Student: The target is an archaeal protein containing a DUF192 domain, and the binder is a 68-residue minibinder.

Target sequence: MKLKINNEFYEFTLCNTFFSKFKGLMFSKKKNLLFSFPVKTKPLIHMFFVFYPITIITLDESYRILEYKYIYPFQLFLPKYKVKYILEIPKKIEANKVFFIDKAY

Starting binder: NKKSIIEKMERFIKMFLKMLKQIEDVYEKVKDDDDDDDEETIEQLKALLRFIIDYFLKVAKEFLEELQ

This is the structural model for those sequences.
């Protein structure tokens, strides 16, 4: 699944089940994750057993950025707003816009 | 060797305590809020706590077996 962030293409693995969202990057090598929720919610984001920092980008149903945060191993993050999507990227990036290339999400 | 096993256990305990502190801090932020979103957050905290306790017990049993 490809997204365009600041004119660069990024490959993402879709997490749309409870288990894939709970597992996330736990005990995993670095990869980009896209979390998709059927309706907007305030999920508790955890970094338990993730051994590298990641960039979190939360998005609304219109793909607009709600929050941007760089978080470290063993931290918890509670979003301020209900989110439709979450991007987890294991590198420090700055993002002004996100474009979904494959709209069959 | 038994000294190496104990050192690994100590590092694991420190990681477990760090995760417990994170859970406690979120709970303290949301426990006095009457919002339905906070009730869902508390349920998510409970699920996360259950997972790390189960994992800790599993690892602790493995250390005991290595000490035998």
């Amino acid at each position: 699944m490809k997204l365009k962030i600041n004119n660069e293409f990024y490959e993402f693995t879709l997490c749309n089940t409870f288990f894939s969202k709970f597992k996330g990057l736990m005990f995993s090598k670095k990869k980009n994750l896209l979390f998709s929720f059927p309706v907007k919610t305030k999920p508790l984001i955890h970094m338990f057993f993730v051994f590298y920092p990641i960039t979190i980008i939360t998005l609304d149903e219109s793909y607009r950025i709600l929050e941007y945060k760089y978080i470290y191993p063993f931290q918890l993050f509670l979003p301020k707003y209900k989110v439709k999507y979450i991007l987890e990227i294991p590198k420090k990036i700055e993002a002004n816009k996100v474009f979904f290339i494959d709209k069959a999400y | 060797n038994k000294k190496s096993i104990i050192e690994k256990m100590e590092r694991f305990i420190k990681m477990f305590l760090k995760m417990l502190k994170q859970i406690e801090d979120v709970y303290e932020k949301v426990k006095d809020d009457d919002d339905d979103d906070d009730e869902e957050t508390i349920e998510q905290l409970k699920a996360l706590l259950r997972f790390i306790i189960d994992y800790f017990l599993k690892v602790a049993k493995e250390f005991l077996e290595e000490l035998q």

What is the site like?

Tutor: It is largely hydrophobic. The target presents Phe18 and Phe22 on a helix, with loops carrying Phe27, Leu44, Phe48, Phe49, Phe74 and Leu76, and a charged Lys42. The binder meets it with two helices. The structures and effects on binding all come from computation, not experiment.

Student: Each candidate is compared with the current lead, initially the starting binder. What does p.Glu40Met do, in helix 2?

Tutor: Predicted affinity falls sharply. The binder's Glu40 only grazes target Thr41, yet with methionine there is no reliable bound pose. So marginal a contact doesn't explain the loss.

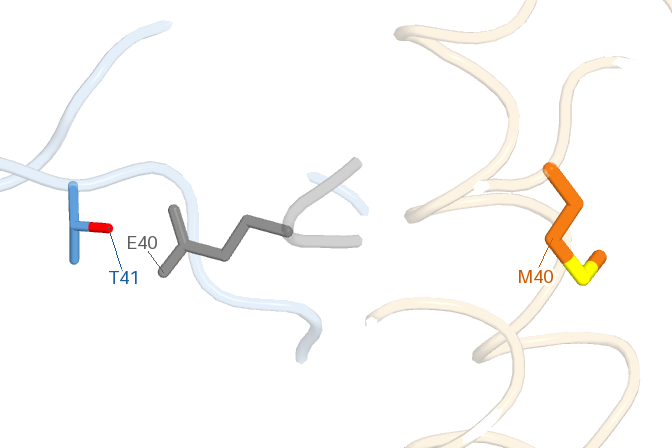
The p.Glu40Met substitution, laid onto the earlier pose near target Thr41, with the old side chain gray, the new one orange and target residues blue. The close-ups each come from a single predicted structure, whose polar contacts are dashed; the text counts only contacts that most of the models share.

Student: And p.Lys18Leu/p.Met19Phe, in helix 1?

Tutor: This candidate is predicted to bind more weakly. Binder position 18 still lies against target Phe74, and position 19 against target Phe48, Phe49 and Phe74. Elsewhere, binder Asp35 gains a salt bridge to target Lys42 and binder Gln44 reaches target Pro43. The contacts don't reveal which substitution is costly.

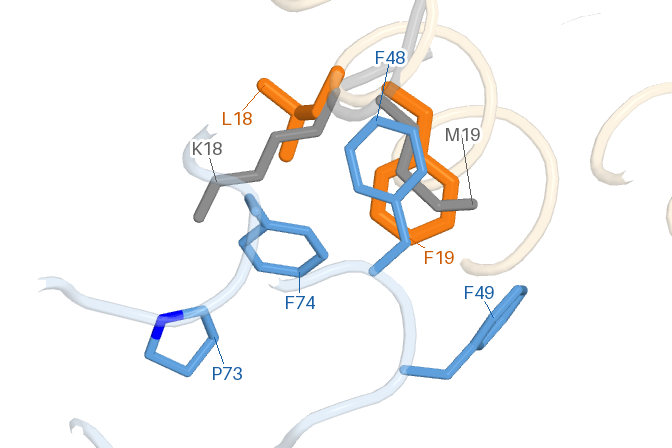
The p.Lys18Leu/p.Met19Phe substitutions with target Phe48, Phe49, Pro73 and Phe74.

Student: What about p.Glu40His?

Tutor: Predicted affinity is essentially unchanged. Histidine brushes target Thr41 and Lys42, staying peripheral like the glutamate. The negative charge therefore seems dispensable, and its removal is unlikely to account for the methionine result.

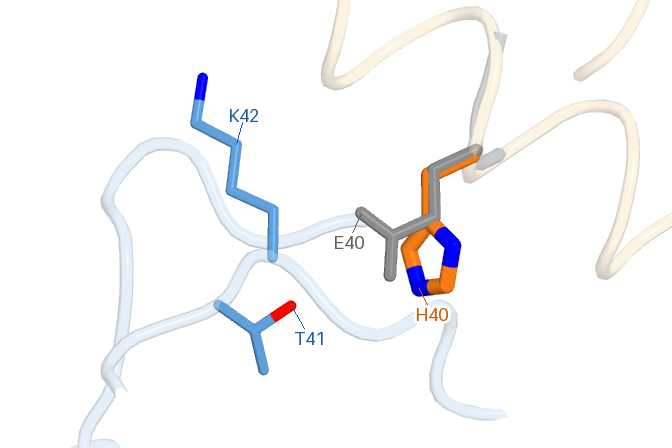
The p.Glu40His substitution beside target Thr41 and Lys42.

Student: How does p.Met19Phe fare alone?

Tutor: It is predicted to bind more weakly, so it could account for the earlier pair's loss. Phenylalanine meets the same target Phe48, Phe49 and Phe74 as methionine does. I infer that a flexible chain settles among those rings better than another rigid ring can.

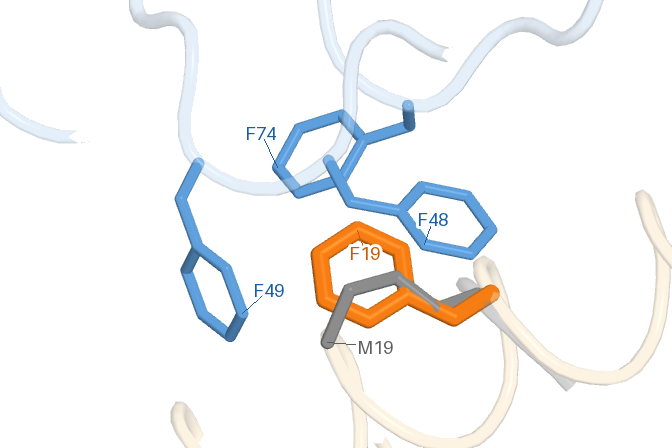
The p.Met19Phe substitution with target Phe48, Phe49 and Phe74.

Student: What happens with p.Tyr55Phe, in helix 2?

Tutor: Predicted affinity holds steady. Either ring rests against target Phe27 and Phe49, suggesting that tyrosine's hydroxyl adds little.

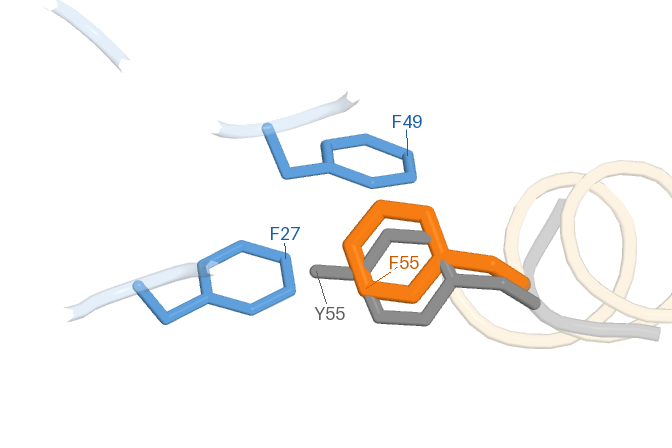
The p.Tyr55Phe substitution with target Phe27 and Phe49.

Student: And p.Asp37Ala, near the start of that helix?

Tutor: The candidate is predicted to bind about as tightly as the current lead. Alanine still touches target Lys42 but loses the aspartate's salt bridge to it. Exposed ion pairs often contribute little, since water solvates the separate charges well, and that may apply here.

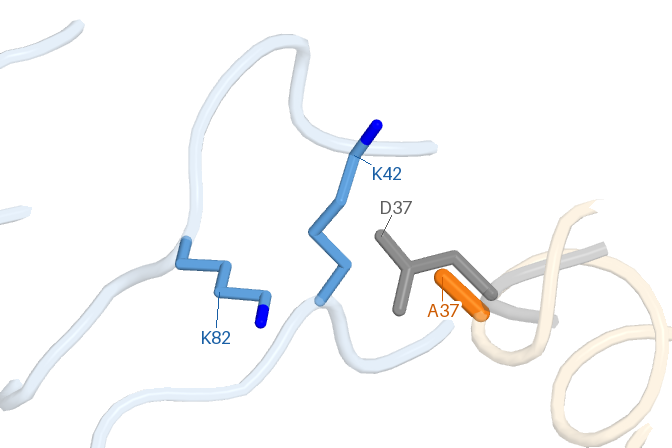
The p.Asp37Ala substitution with target Lys42 and Lys82.

Student: What does p.Gln22Phe/p.Leu45Thr do, with one substitution in each helix?

Tutor: Predicted affinity drops steeply, and no dependable pose emerges. In the current lead, binder Gln22 sits against target Phe48, Phe74 and Leu76 and hydrogen-bonds to the Leu76 backbone, while binder Leu45 contacts target Leu44. Phenylalanine's side chain cannot make that hydrogen bond, and threonine offers less hydrophobic surface than leucine. Either or both could be responsible.

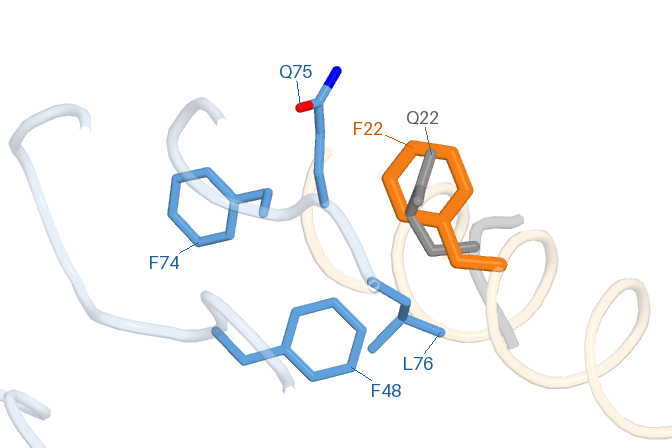
The p.Gln22Phe substitution with target Phe48, Phe74, Gln75 and Leu76.

Student: How about p.Val30Ile, in helix 1?

Tutor: There is no appreciable change in predicted affinity. Both side chains only skim target Leu78, so the extra carbon apparently buries little. The contacts of binder Asp35 with target Lys42 and binder Gln44 with target Pro43 reappear, without evident benefit.

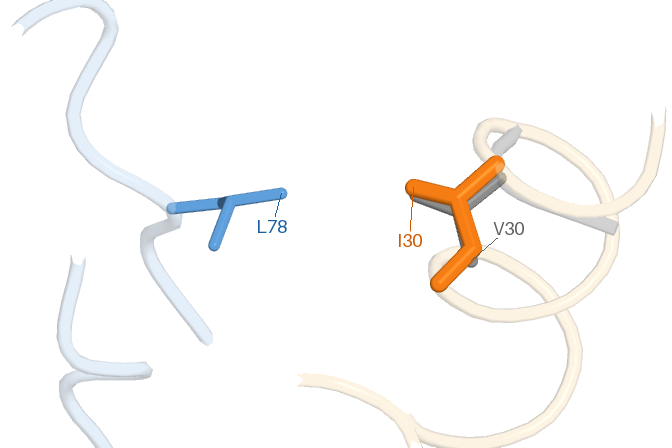
The p.Val30Ile substitution near target Leu78.

Student: And p.Phe51Gln, in helix 2?

Tutor: That candidate is predicted to bind more weakly. The binder's Phe51 nestles against target Phe22, Met26 and Phe49, whereas glutamine keeps only Phe22. A polar amide is probably a poor cover for this greasy patch. New contacts elsewhere, from binder Asp35 and Gln44 to target Lys42 and from Gln44 to target Pro43, don't compensate.

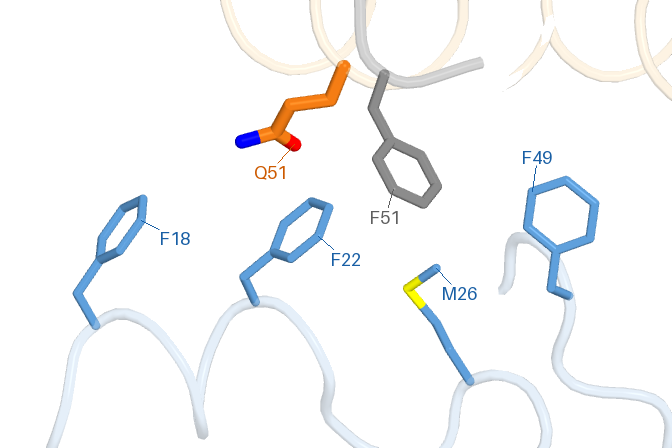
The p.Phe51Gln substitution with target Phe18, Phe22, Met26 and Phe49.

Student: What comes of p.Leu48Phe, a turn earlier?

Tutor: Predicted affinity falls. The binder's Leu48 contacts target Phe22, His46 and Phe48. The new ring keeps Phe22 and His46 and reaches target Leu44 and Leu76, but loses target Phe48. Leucine's compact, branched shape seems to fit this central spot better.

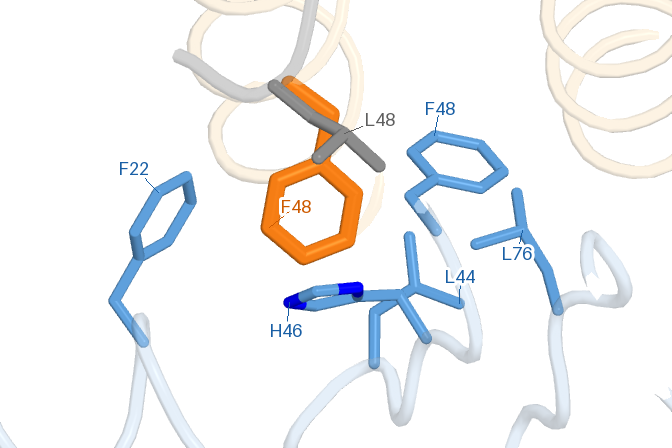
The p.Leu48Phe substitution with target Phe22, Leu44, His46, Phe48 and Leu76.

Student: What about p.Ala47Phe, next door?

Tutor: It is predicted to bind more tightly, and becomes the current lead. Alanine makes no lasting contact with the target, while phenylalanine extends to target Phe18 and Phe22. The gain plausibly comes from covering aromatic surface that a methyl group cannot reach, without giving up an existing side-chain contact.

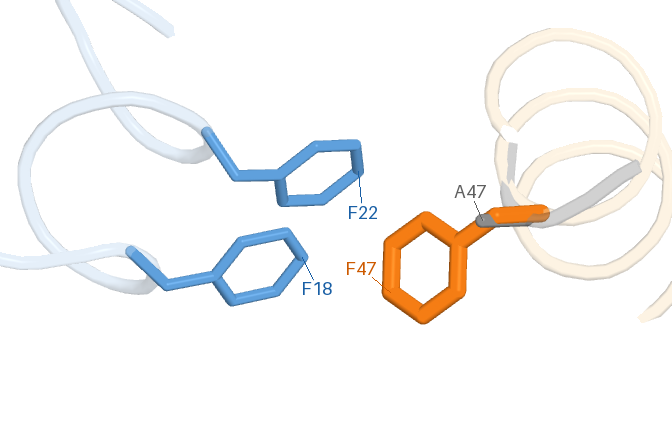
The p.Ala47Phe substitution with target Phe18 and Phe22.

Student: With Phe47 carried forward, what does p.Phe16Pro/p.Gln22Thr do?

Tutor: Predicted affinity falls. Binder position 16 has no steady target contact before or after. Threonine lies against target Phe48, Gln75 and Leu76, as Gln22 does in the current lead, but its hydrogen bond goes to the target backbone at Phe74 instead of Leu76. Binder Gln44 and Phe56 also pick up target Pro43 and Phe49, respectively. Proline lacks the backbone NH that a helix needs and may distort helix 1, though this pair alone cannot establish that.

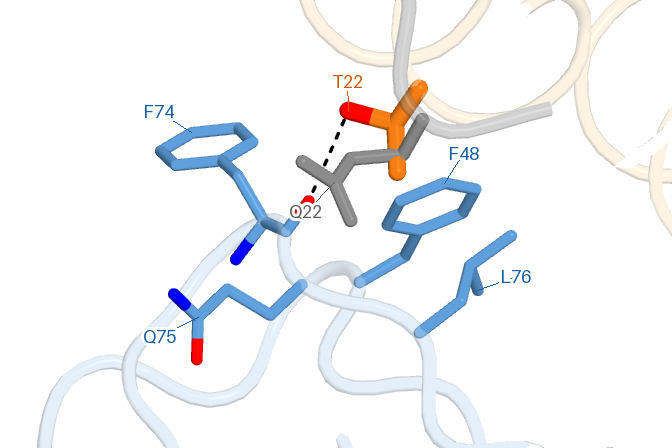
The p.Gln22Thr substitution with target Phe48, Phe74, Gln75 and Leu76.

Student: And p.Ile23Arg, in helix 1?

Tutor: The candidate is predicted to bind far more weakly, with no trustworthy pose. The binder's Ile23 rests on target Phe48. Arginine would bring a long, charged side chain into hydrophobic surroundings, where shedding its water is probably costly.

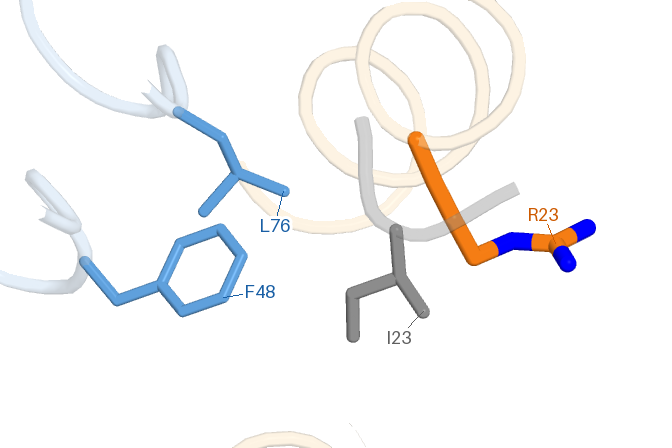
The p.Ile23Arg substitution with target Phe48 and Leu76.

Student: What does p.Gln22Thr do by itself?

Tutor: Predicted affinity stays about level, so the current lead stands. Threonine again keeps target Phe48, Gln75 and Leu76 and moves the backbone hydrogen bond from Leu76 to Phe74, apparently an even trade. That points to the proline as the liability in the earlier pair.

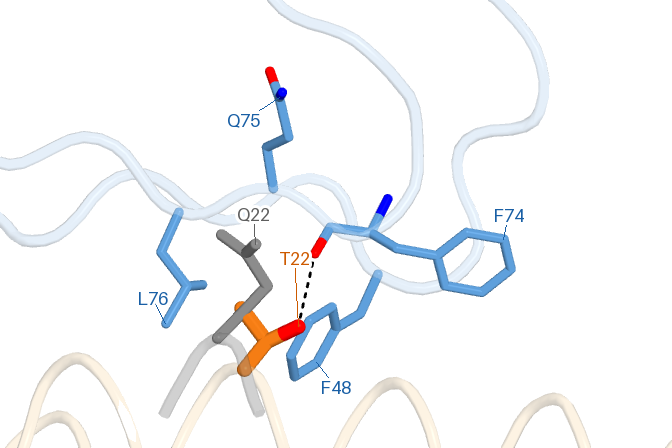
The p.Gln22Thr substitution alone, with target Phe48, Phe74, Gln75 and Leu76.

Student: How does p.Met19Leu/p.Leu48Met fare?

Tutor: Predicted affinity falls a long way. Binder Leu19 retains target Phe48, Phe49 and Phe74. Binder Met48 keeps target His46, Phe48 and Leu76 but trades Phe22 for Leu44. Binder Gln22 also loses target Phe48, while binder Asp37 gains a salt bridge to target Lys82. The binder's composition is identical, so shape and placement seem to matter beyond hydrophobicity, although neither substitution can be singled out.

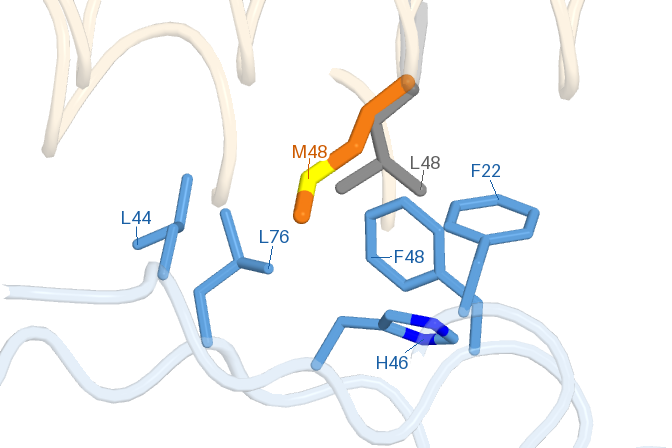
The p.Leu48Met substitution with target Phe22, Leu44, His46, Phe48 and Leu76.

Student: What about p.Gln44Trp, in helix 2?

Tutor: This one is predicted to bind more weakly. The binder's Gln44 lies against target Leu44 and hydrogen-bonds to its backbone. Tryptophan gives up both interactions for contact with target Phe18 and Phe22, and binder Thr41 loses target Leu78. Since binder Phe47 already reaches those rings, more aromatic contact may not repay the lost hold on the loop.

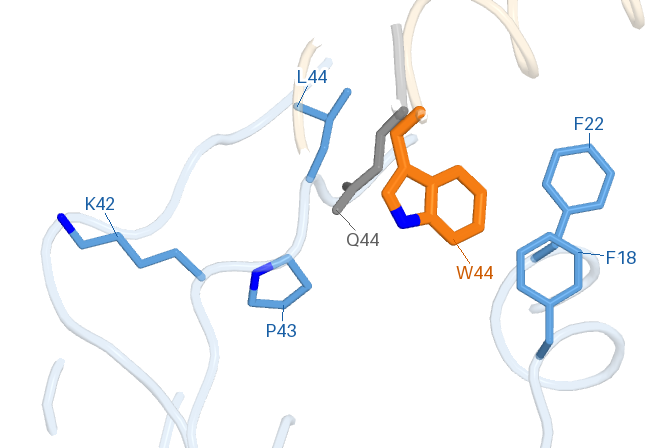
The p.Gln44Trp substitution with target Phe18, Phe22, Lys42, Pro43 and Leu44.

Student: And p.Glu24Gly, in helix 1?

Tutor: Predicted affinity hardly moves. Neither residue makes steady contact with the target. Glycine can destabilize a helix, but no such cost is evident here.

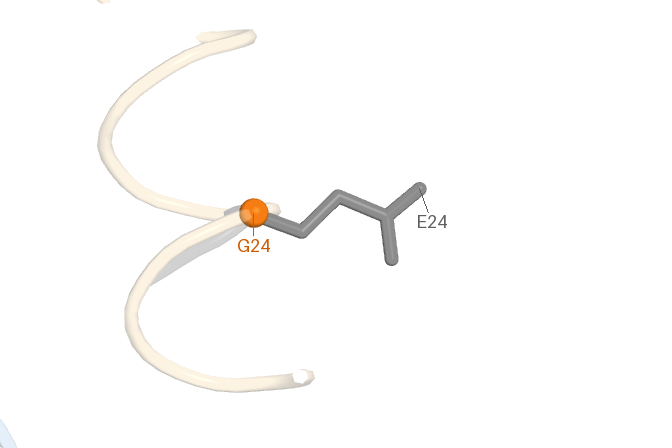
The p.Glu24Gly substitution, with no target residue close enough to be drawn.

Student: What happens with p.Met19Ser/p.Phe47Ile?

Tutor: The candidate is predicted to bind much more weakly. Binder Ser19 keeps target Phe48 but loses Phe49 and Phe74, and binder Ile47 no longer holds target Phe18 or Phe22. Binder Met15 also loses target Phe49, and binder Gln22 loses target Phe48. Both helices give up hydrophobic contact, which probably explains the drop, but their shares cannot be separated.

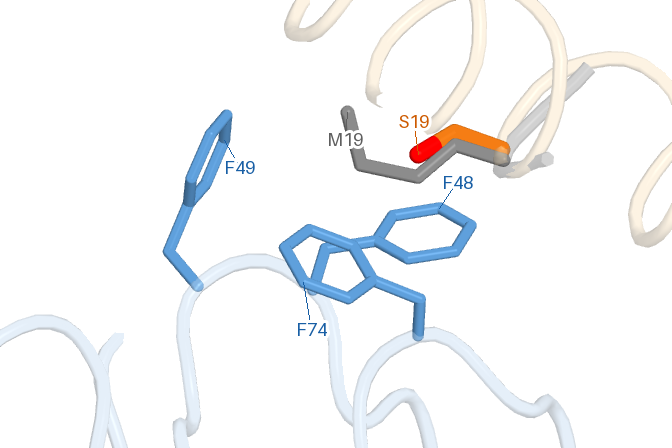
The p.Met19Ser substitution with target Phe48, Phe49 and Phe74.

Student: And p.Gln22Thr/p.Val26Met, a turn apart in helix 1?

Tutor: Predicted affinity rises, making this the current lead. Binder Thr22 keeps its neighbours and again hydrogen-bonds to the backbone of target Phe74. Binder Val26 contacts only target Leu76, whereas the longer methionine also reaches target Leu44. Binder Leu48, meanwhile, loses target Leu76. Because p.Gln22Thr alone is neutral, methionine's added hydrophobic reach is the likely source of the gain, though it may depend on having threonine nearby.

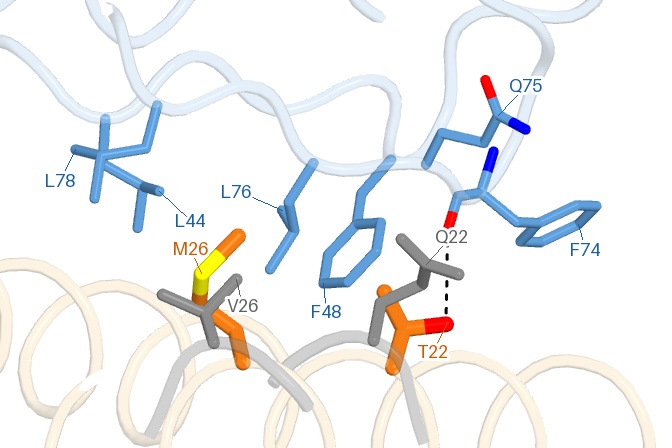
The p.Gln22Thr/p.Val26Met substitutions with target Leu44, Phe48, Phe74, Gln75, Leu76 and Leu78.

Student: Which design is best overall?

Tutor: That one, carrying p.Gln22Thr/p.Val26Met/p.Ala47Phe. It is predicted to bind far more tightly than the starting binder, with a confidently modelled interface.

Final binder: NKKSIIEKMERFIKMFLKMLKTIEDMYEKVKDDDDDDDEETIEQLKFLLRFIIDYFLKVAKEFLEELQ

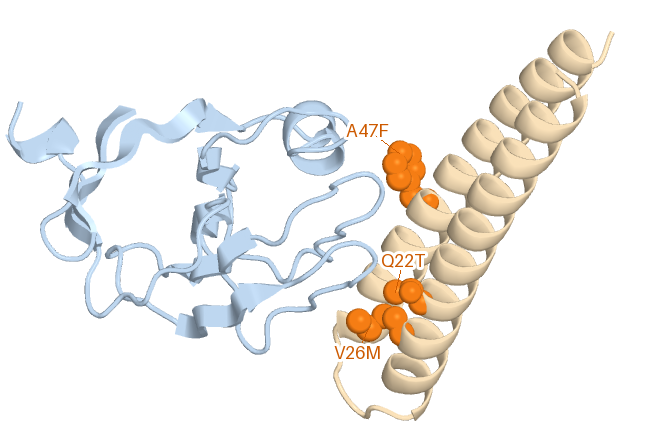
The whole final complex, with the target pale blue, the binder pale orange and side chains that differ from the start as orange spheres.

Student: So what does this target want from a binder?

Tutor: The predictions favor a closely fitted hydrophobic face across both helices. On the binder's helix 1, that means flexible Met19 among target Phe48, Phe49 and Phe74, nonpolar Ile23 on target Phe48, and long Met26, alongside Thr22, reaching target Leu44 and Leu76. On helix 2, it means aromatic Phe47 against target Phe18 and Phe22, compact Leu48 against target Phe22, His46 and Phe48, and Phe51 over target Phe22, Met26 and Phe49. Either tyrosine or phenylalanine serves at binder position 55.

They also favor polar side chains that bond to the target's loop backbone: glutamine at binder position 44, and threonine or glutamine at 22. Binder positions 24, 30 and 37 tolerate the substitutions tried.

On the binder, the predictions argue against phenylalanine at 19 or 48, arginine at 23, glutamine at 51, tryptophan at 44, probably proline within helix 1 and, for unclear reasons, methionine at 40. They favor extra bulk where it reaches uncovered hydrophobic surface while preserving the central packing and the hydrogen bonds to the target's backbone.